User: A phenylalanine on a helix is the only aromatic residue in this site on a DUF2969 domain-containing protein from Weissella.

The target is: MARKNKPVAVEINELDDSISEVMINKVTLGTVDEKNSPLVVTFADGHQTTADNFDDAVASLLAEFNLHH

The starting nanobody is: EVQLVESGGGVVQPGRSLRLSCAASGFTFSDSNMHWVRQAPGKGLEWIGNINSYGTEHYNPSLKSLVTISRDDSTNTLYLQMNSLRAEDTAIYYCAKRSRTVTFYDPLNWFGYWGKGTLVTVSS

Folding the sequences together gives this model.
């Protein structure tokens, strides 16, 4: 039996040239800071991780969101 | 209005180097995060790398040893230095700038501003 998935719109809003806000359904998942390498991902609760690229950063934010929803 | 114009493409022999330029206008270049993307004939878009307003560079890991991105904020110019060129580096090379907002994120949809591209052909 195939898993049911609802489509979600991942929205990016650039706050400045290095910091982007990542949202789903108008709910902020966190931010990605590209000022340095590796990228710094800040989750909604304030904890942080790093990512090698923006796609991995978004994936981390999505994984956290799915865990809590 | 954002305008990006690439130049420096042409026919080069394998093993040679080439520097591409991108002349930018219509925005504050010194505050921008600028990208290079390429498309080989019959292939999809391939992100090369970026340089942000802090001078920090990020690269596609598969290309990191072959390319260097730089910028000159006094002339509003983005550069791509390519070394040890191979036939598989034949492509149209674009400079690109991200849209401030995207509502259906896809790495390729995030670039809202593109130049017209410059063709690099690596041929013996």
């Amino acid at each position: 039996m195939a898993r049911k998935n609802k489509p979600v719109a991942v929205e990016i809003n650039e706050l400045d040239d290095s910091i982007s806000e990542v949202m789903i359904n108008k709910v902020t998942l966190g931010t990605v800071d590209e000022k340095n390498s590796p990228l710094v991902v800040t989750f909604a609760d304030g904890h942080q991780t790093t990512a090698d690229n923006f796609d991995d950063a978004v994936a981390s934010l999505l994984a956290e969101f799915n865990l809590h929803h | 209005e954002v305008q990006l114009v690439e130049s420096g493409g042409g026919v080069v022999q394998p093993g040679r180097s080439l520097r591409l330029s991108c002349a930018a206008s219509g925005f504050t270049f010194s505050d921008s995060n600028m990208h290079w993307v390429r498309q080989a004939p019959g292939k999809g878009l391939e992100w090369i790398g970026n340089i942000n307003s802090y001078g920090t560079e990020h690269y596609n890991p598969s290309l990191k040893s072959l390319v260097t991105i730089s910028r000159d904020d006094s002339t509003n110019t983005l550069y791509l230095q390519m070394n040890s060129l191979r036939a598989e580096d034949t492509a149209i090379y674009y400079c690109a700038k991200r849209s401030r907002t995207v509502t259906f994120y896809d790495p390729l949809n995030w670039f809202g501003y593109w130049g017209k591209g410059t063709l690099v052909t690596v041929s013996s």

How do they meet?

Expert: Every structure and binding outcome here is computed rather than measured. Numbering is sequential along each chain, with no antibody scheme.

That phenylalanine, target F54, forms a hydrophobic patch with I12, covered by the binder's CDR3 residues Y105 and W110. CDR3 also pairs its backbone with the target strand at V10, I12 and E14, while binder R98 forms a salt bridge with target E34. CDR2 meets the target loops around D17 and K35.

User: What do the binder replacements E57T and W110Y do together?

Expert: E57, in CDR2, has no stable contact, while W110 lies against target I12, S20 and F54. This design scores below the reference, meaning the best design so far, here the starting nanobody. No reliable pose emerges, and the pair alone cannot show which replacement is responsible.

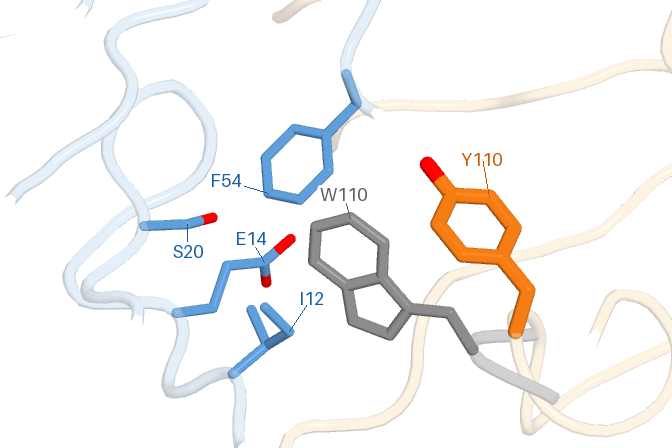
W110Y is overlaid on the earlier pose near target I12, E14, S20 and F54, with the old side chain gray, the new one orange and target residues blue. Throughout, dashed lines are the polar contacts of just the one model drawn; the text counts only contacts that most of the models share.

User: And W110Y alone?

Expert: It replaces the same tryptophan over target I12, S20 and F54. Predicted binding is reduced, and the binder's placement is uncertain. In this background, the smaller ring probably covers the patch less well.

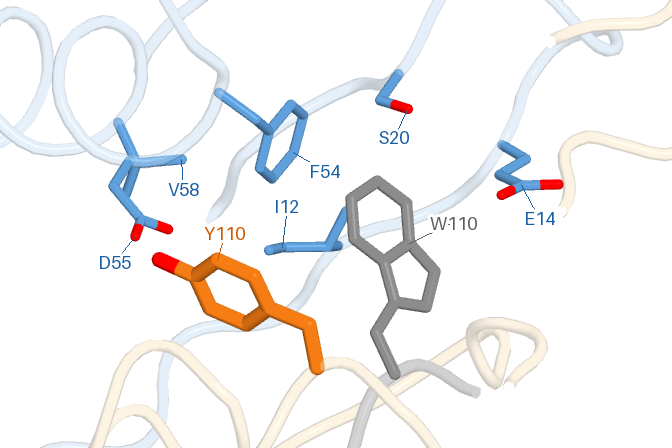
W110Y is shown with target I12, E14, S20, F54, D55 and V58.

User: What about D106T with W110Y?

Expert: D106, in CDR3, has no lasting target contact, and W110 covers the hydrophobic patch. The pair is predicted to strengthen binding and becomes the reference.

Y110 rests against target F54 and D55 and hydrogen-bonds to D55. Binder W47, H58 and R98 gain packing against target N53, E34 and F54, respectively. T106 has no stable contact either, yet it turns the outcome of W110Y around. Perhaps removing a negative charge lets the loop settle near the acidic D55, though D106T is not tested alone.

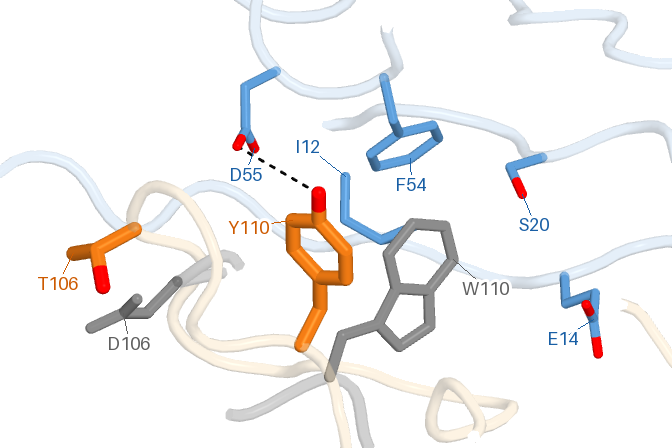
W110Y and D106T appear with target I12, E14, S20, F54 and D55.

User: How do S53H and V102W fare?

Expert: S53, in CDR2, hydrogen-bonds to target D17. V102, in CDR3, pairs backbones with target I12 and packs against it. The design scores far below the reference, with no dependable pose. Both replacements add bulk at close contacts, so either could crowd the interface.

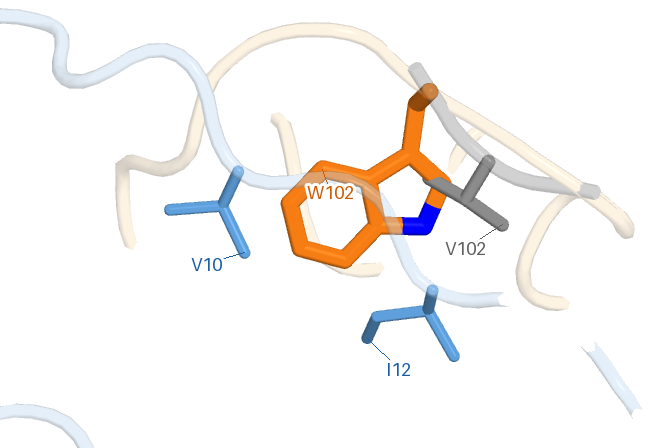
V102W is shown beside target V10 and I12.

User: What happens with T101S?

Expert: T101, in CDR3, hydrogen-bonds to target N13. The replacement is predicted to weaken binding. Serine still touches N13 but loses the bond, and binder L108 and Y110 lose their hydrogen bonds to target D55. Threonine's methyl group may orient the hydroxyl and steady the loop.

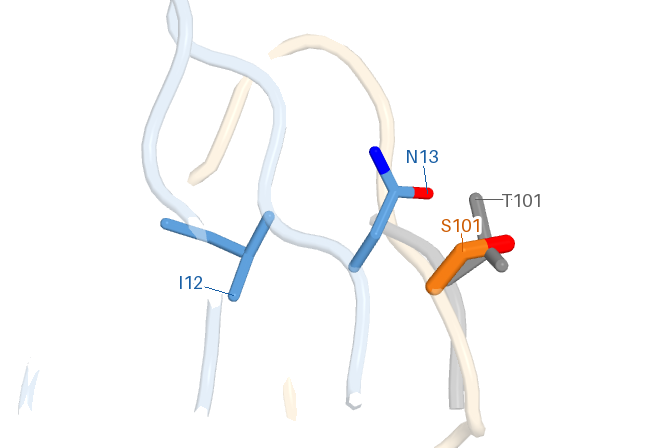
T101S is shown beside target I12 and N13.

User: And E57T by itself?

Expert: E57 only grazes target S37. This design is inferior by the score. T57 grazes S37 too, but the hydrogen bonds from binder L108 and Y110 to target D55 disappear. The effect seems indirect, since the local contact does not explain it.

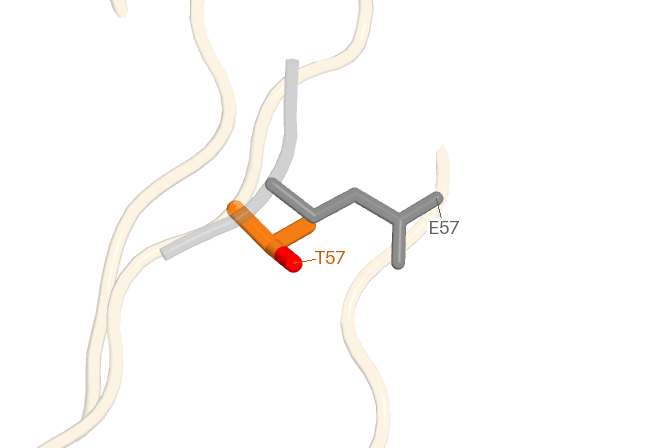
E57T is shown with no target residue near enough to draw.

User: What does D31K do?

Expert: D31, in CDR1, sits at the fringe of target D17. Predicted binding is reduced. Lysine might be expected to attract that aspartate, but the contact stays marginal, and binder H58 loses its packing against target E34. An opposite charge apparently offers little without a well-formed contact.

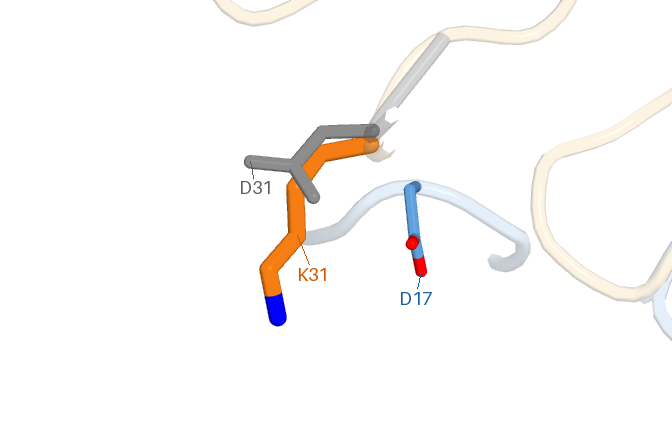
D31K is shown near target D17.

User: What about D31Y with N33H?

Expert: Both CDR1 residues brush target D17, and N33 also brushes E34. The pair is predicted to weaken binding greatly, and no trustworthy pose results. The rings may need more room than this edge offers, but their effects cannot be separated.

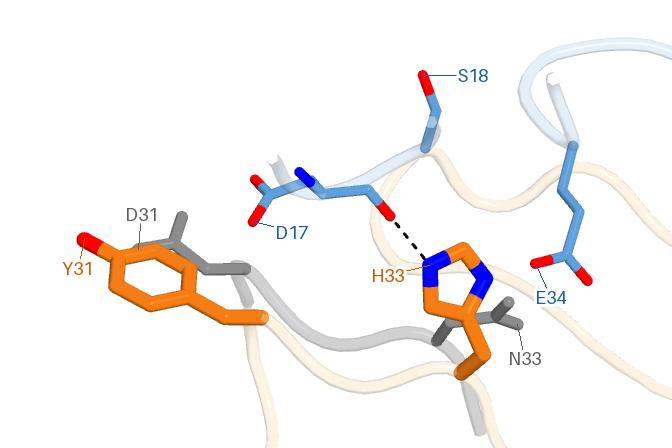
N33H and D31Y appear with target D17, S18 and E34.

User: How does T56N fare?

Expert: T56, in CDR2, hydrogen-bonds to the backbone of target K35 and nestles against K35, N36 and S37. The design scores far below the reference and cannot be placed reliably. Asparagine is also polar, but its longer, flat amide probably cannot reproduce the fit of threonine's hydroxyl and methyl against this loop.

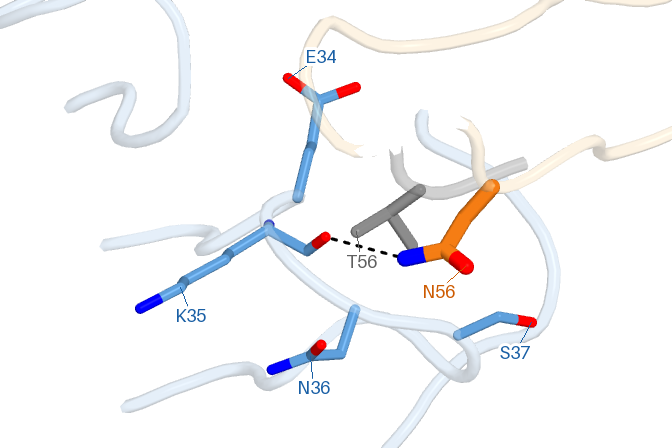
T56N is shown with target E34, K35, N36 and S37.

User: And D31Q with F104T?

Expert: D31 skims target D17, while F104, in CDR3, leans on target A9. Predicted binding is essentially unchanged, so the reference stays. Q31 still skims D17, and T104 makes only light contact with target A9 and V10. The aromatic ring seems dispensable, unless the replacements offset each other.

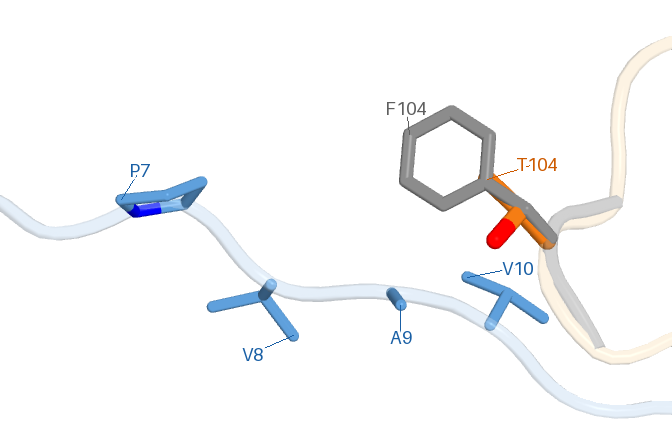
F104T is shown with target P7, V8, A9 and V10.

User: What happens with S53T?

Expert: S53 supplies a hydrogen bond to target D17. Predicted binding is sharply reduced, with no credible pose. Threonine keeps the hydroxyl, so the likely trouble is its added methyl, which could clash or turn the hydroxyl away from the carboxylate.

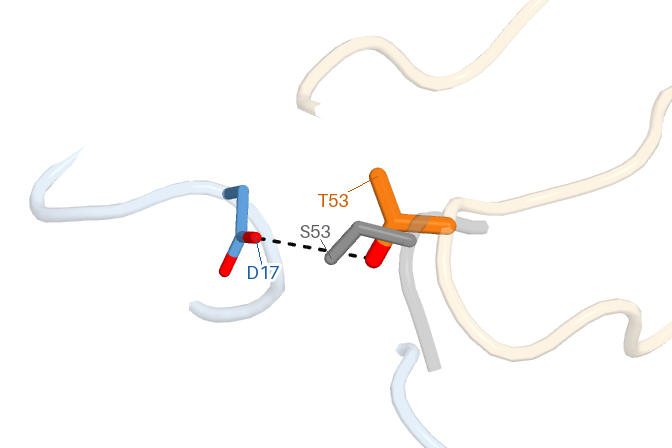
S53T is shown beside target D17.

User: What about S32D with N50Y?

Expert: S32, in CDR1, has no persistent contact, and N50, in CDR2, just reaches target E34. The design is far inferior by the score, and its pose is unresolved. Tyrosine could crowd E34, or the added negative charge could be unwelcome near this acidic surface.

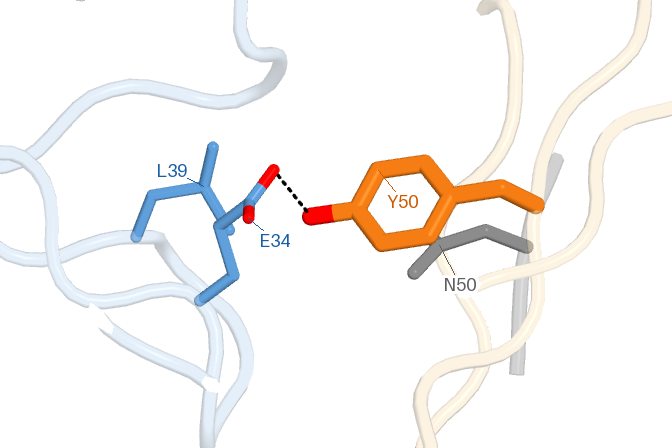
N50Y is shown with target E34 and L39.

User: How do R98K and T101Q fare?

Expert: In CDR3, R98 forms the salt bridge with target E34 and lies against F54, while T101 bonds to target N13. The pair is predicted to weaken binding severely, leaving no reliable pose. Lysine keeps the charge but lacks arginine's flat guanidinium group, and glutamine may overshoot N13. Either could account for the drop.

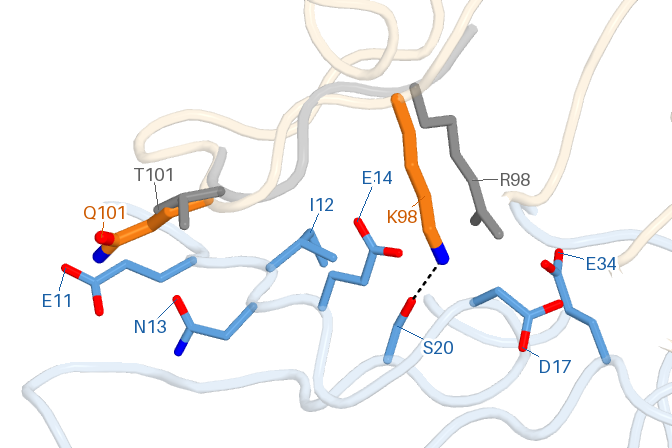
R98K and T101Q appear with target E11, I12, N13, E14, D17, S20 and E34.

User: And D31S with E57T?

Expert: D31 and E57 lightly touch target D17 and S37, respectively. The design scores below the reference. S31 stays marginal, and T57 has no steady contact. Binder N52 and F104 gain hydrogen bonds to the target backbone, but W47 and V102 lose packing, and L108 loses its bond to target D55. E57T also scores lower alone, so D31S need not be the cause.

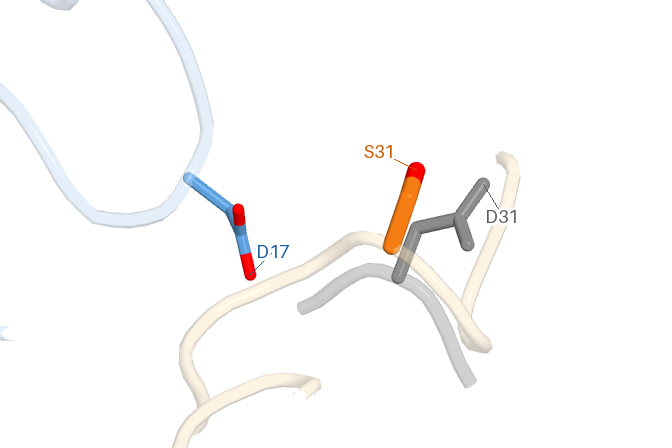
D31S is shown near target D17.

User: What do E57L and R100S do?

Expert: E57 grazes target S37, and R100, in CDR3, pairs backbones with target E14. The design scores about level with the reference, which is retained. L57 still grazes S37, S100 keeps the backbone bond, and binder N33 gains a hydrogen bond to the backbone of target D17. Serine is plausibly tolerated because backbone pairing does not require arginine's side chain.

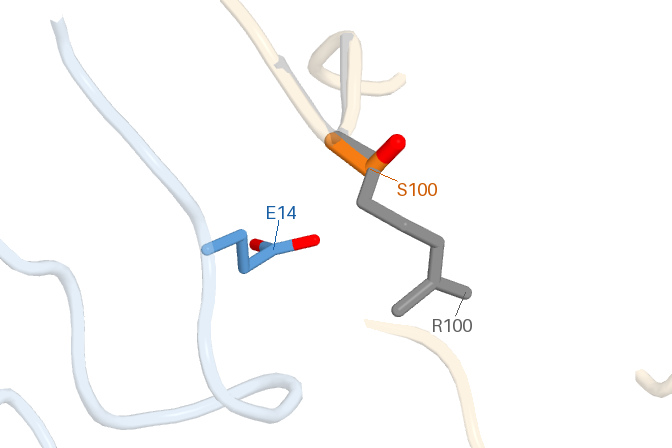
R100S is shown beside target E14.

User: What happens with F111L?

Expert: F111, in CDR3, makes no stable target contact. Predicted binding is greatly improved, and this design becomes the reference.

L111 has no stable contact either, but the interface shifts. Binder R100 gains a salt bridge with target E14, R98 a hydrogen bond to target S20, and Y54 packing against target D17. Binder Y110 loses its hydrogen bond to D55, so that bond appears not to be essential. The smaller leucine may let CDR3 repack and bring its arginines closer to the target.

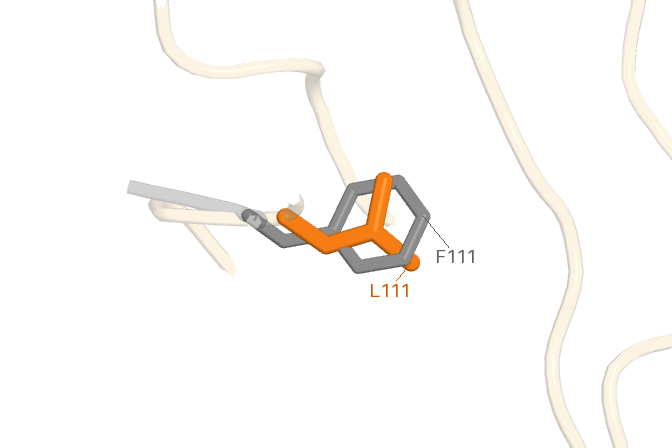
F111L is shown with no target residue near enough to draw.

User: Which design is best overall?

Expert: The one carrying D106T, W110Y and F111L, which scores far above the start and has a confidently predicted interface.

Its sequence is: EVQLVESGGGVVQPGRSLRLSCAASGFTFSDSNMHWVRQAPGKGLEWIGNINSYGTEHYNPSLKSLVTISRDDSTNTLYLQMNSLRAEDTAIYYCAKRSRTVTFYTPLNYLGYWGKGTLVTVSS

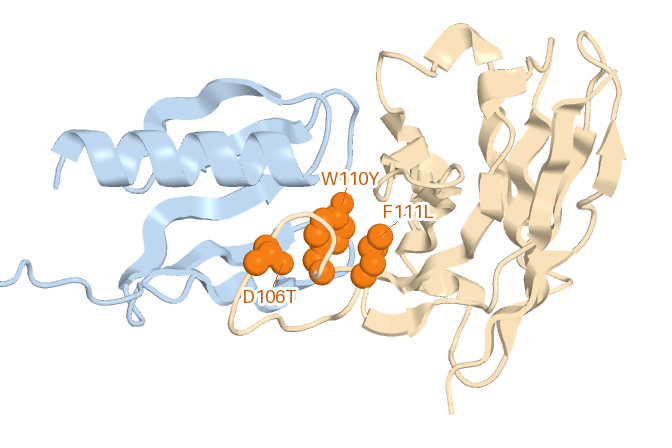
The whole complex shows the target in pale blue and the binder in pale orange, with the D106T, W110Y and F111L side chains as orange spheres.

User: What does this target want from a binder?

Expert: The predictions favor a CDR3 that pairs its backbone with target V10, I12 and E14 and covers the neighboring hydrophobic patch. Binder V102 and Y105 lie against I12, Y110 lies against F54, and Y105 and the L108 backbone hydrogen-bond to target D55. Arginines at binder positions 98 and 100 meet target E34 and E14, while threonine at 101 suits target N13.

In CDR2, they favor small hydroxyl side chains of a precise shape: serine at 53 for target D17, and threonine at 56 for the target's K35 loop. Away from direct contact, they favor leucine at 111, and threonine at 106 together with tyrosine at 110.

They disfavor even conservative replacements at binder positions 53, 56 and 101, as well as threonine at 57 and lysine at 31. Added bulk at 33, 50 or 102 and lysine at 98 also look risky, though each is seen only alongside another replacement.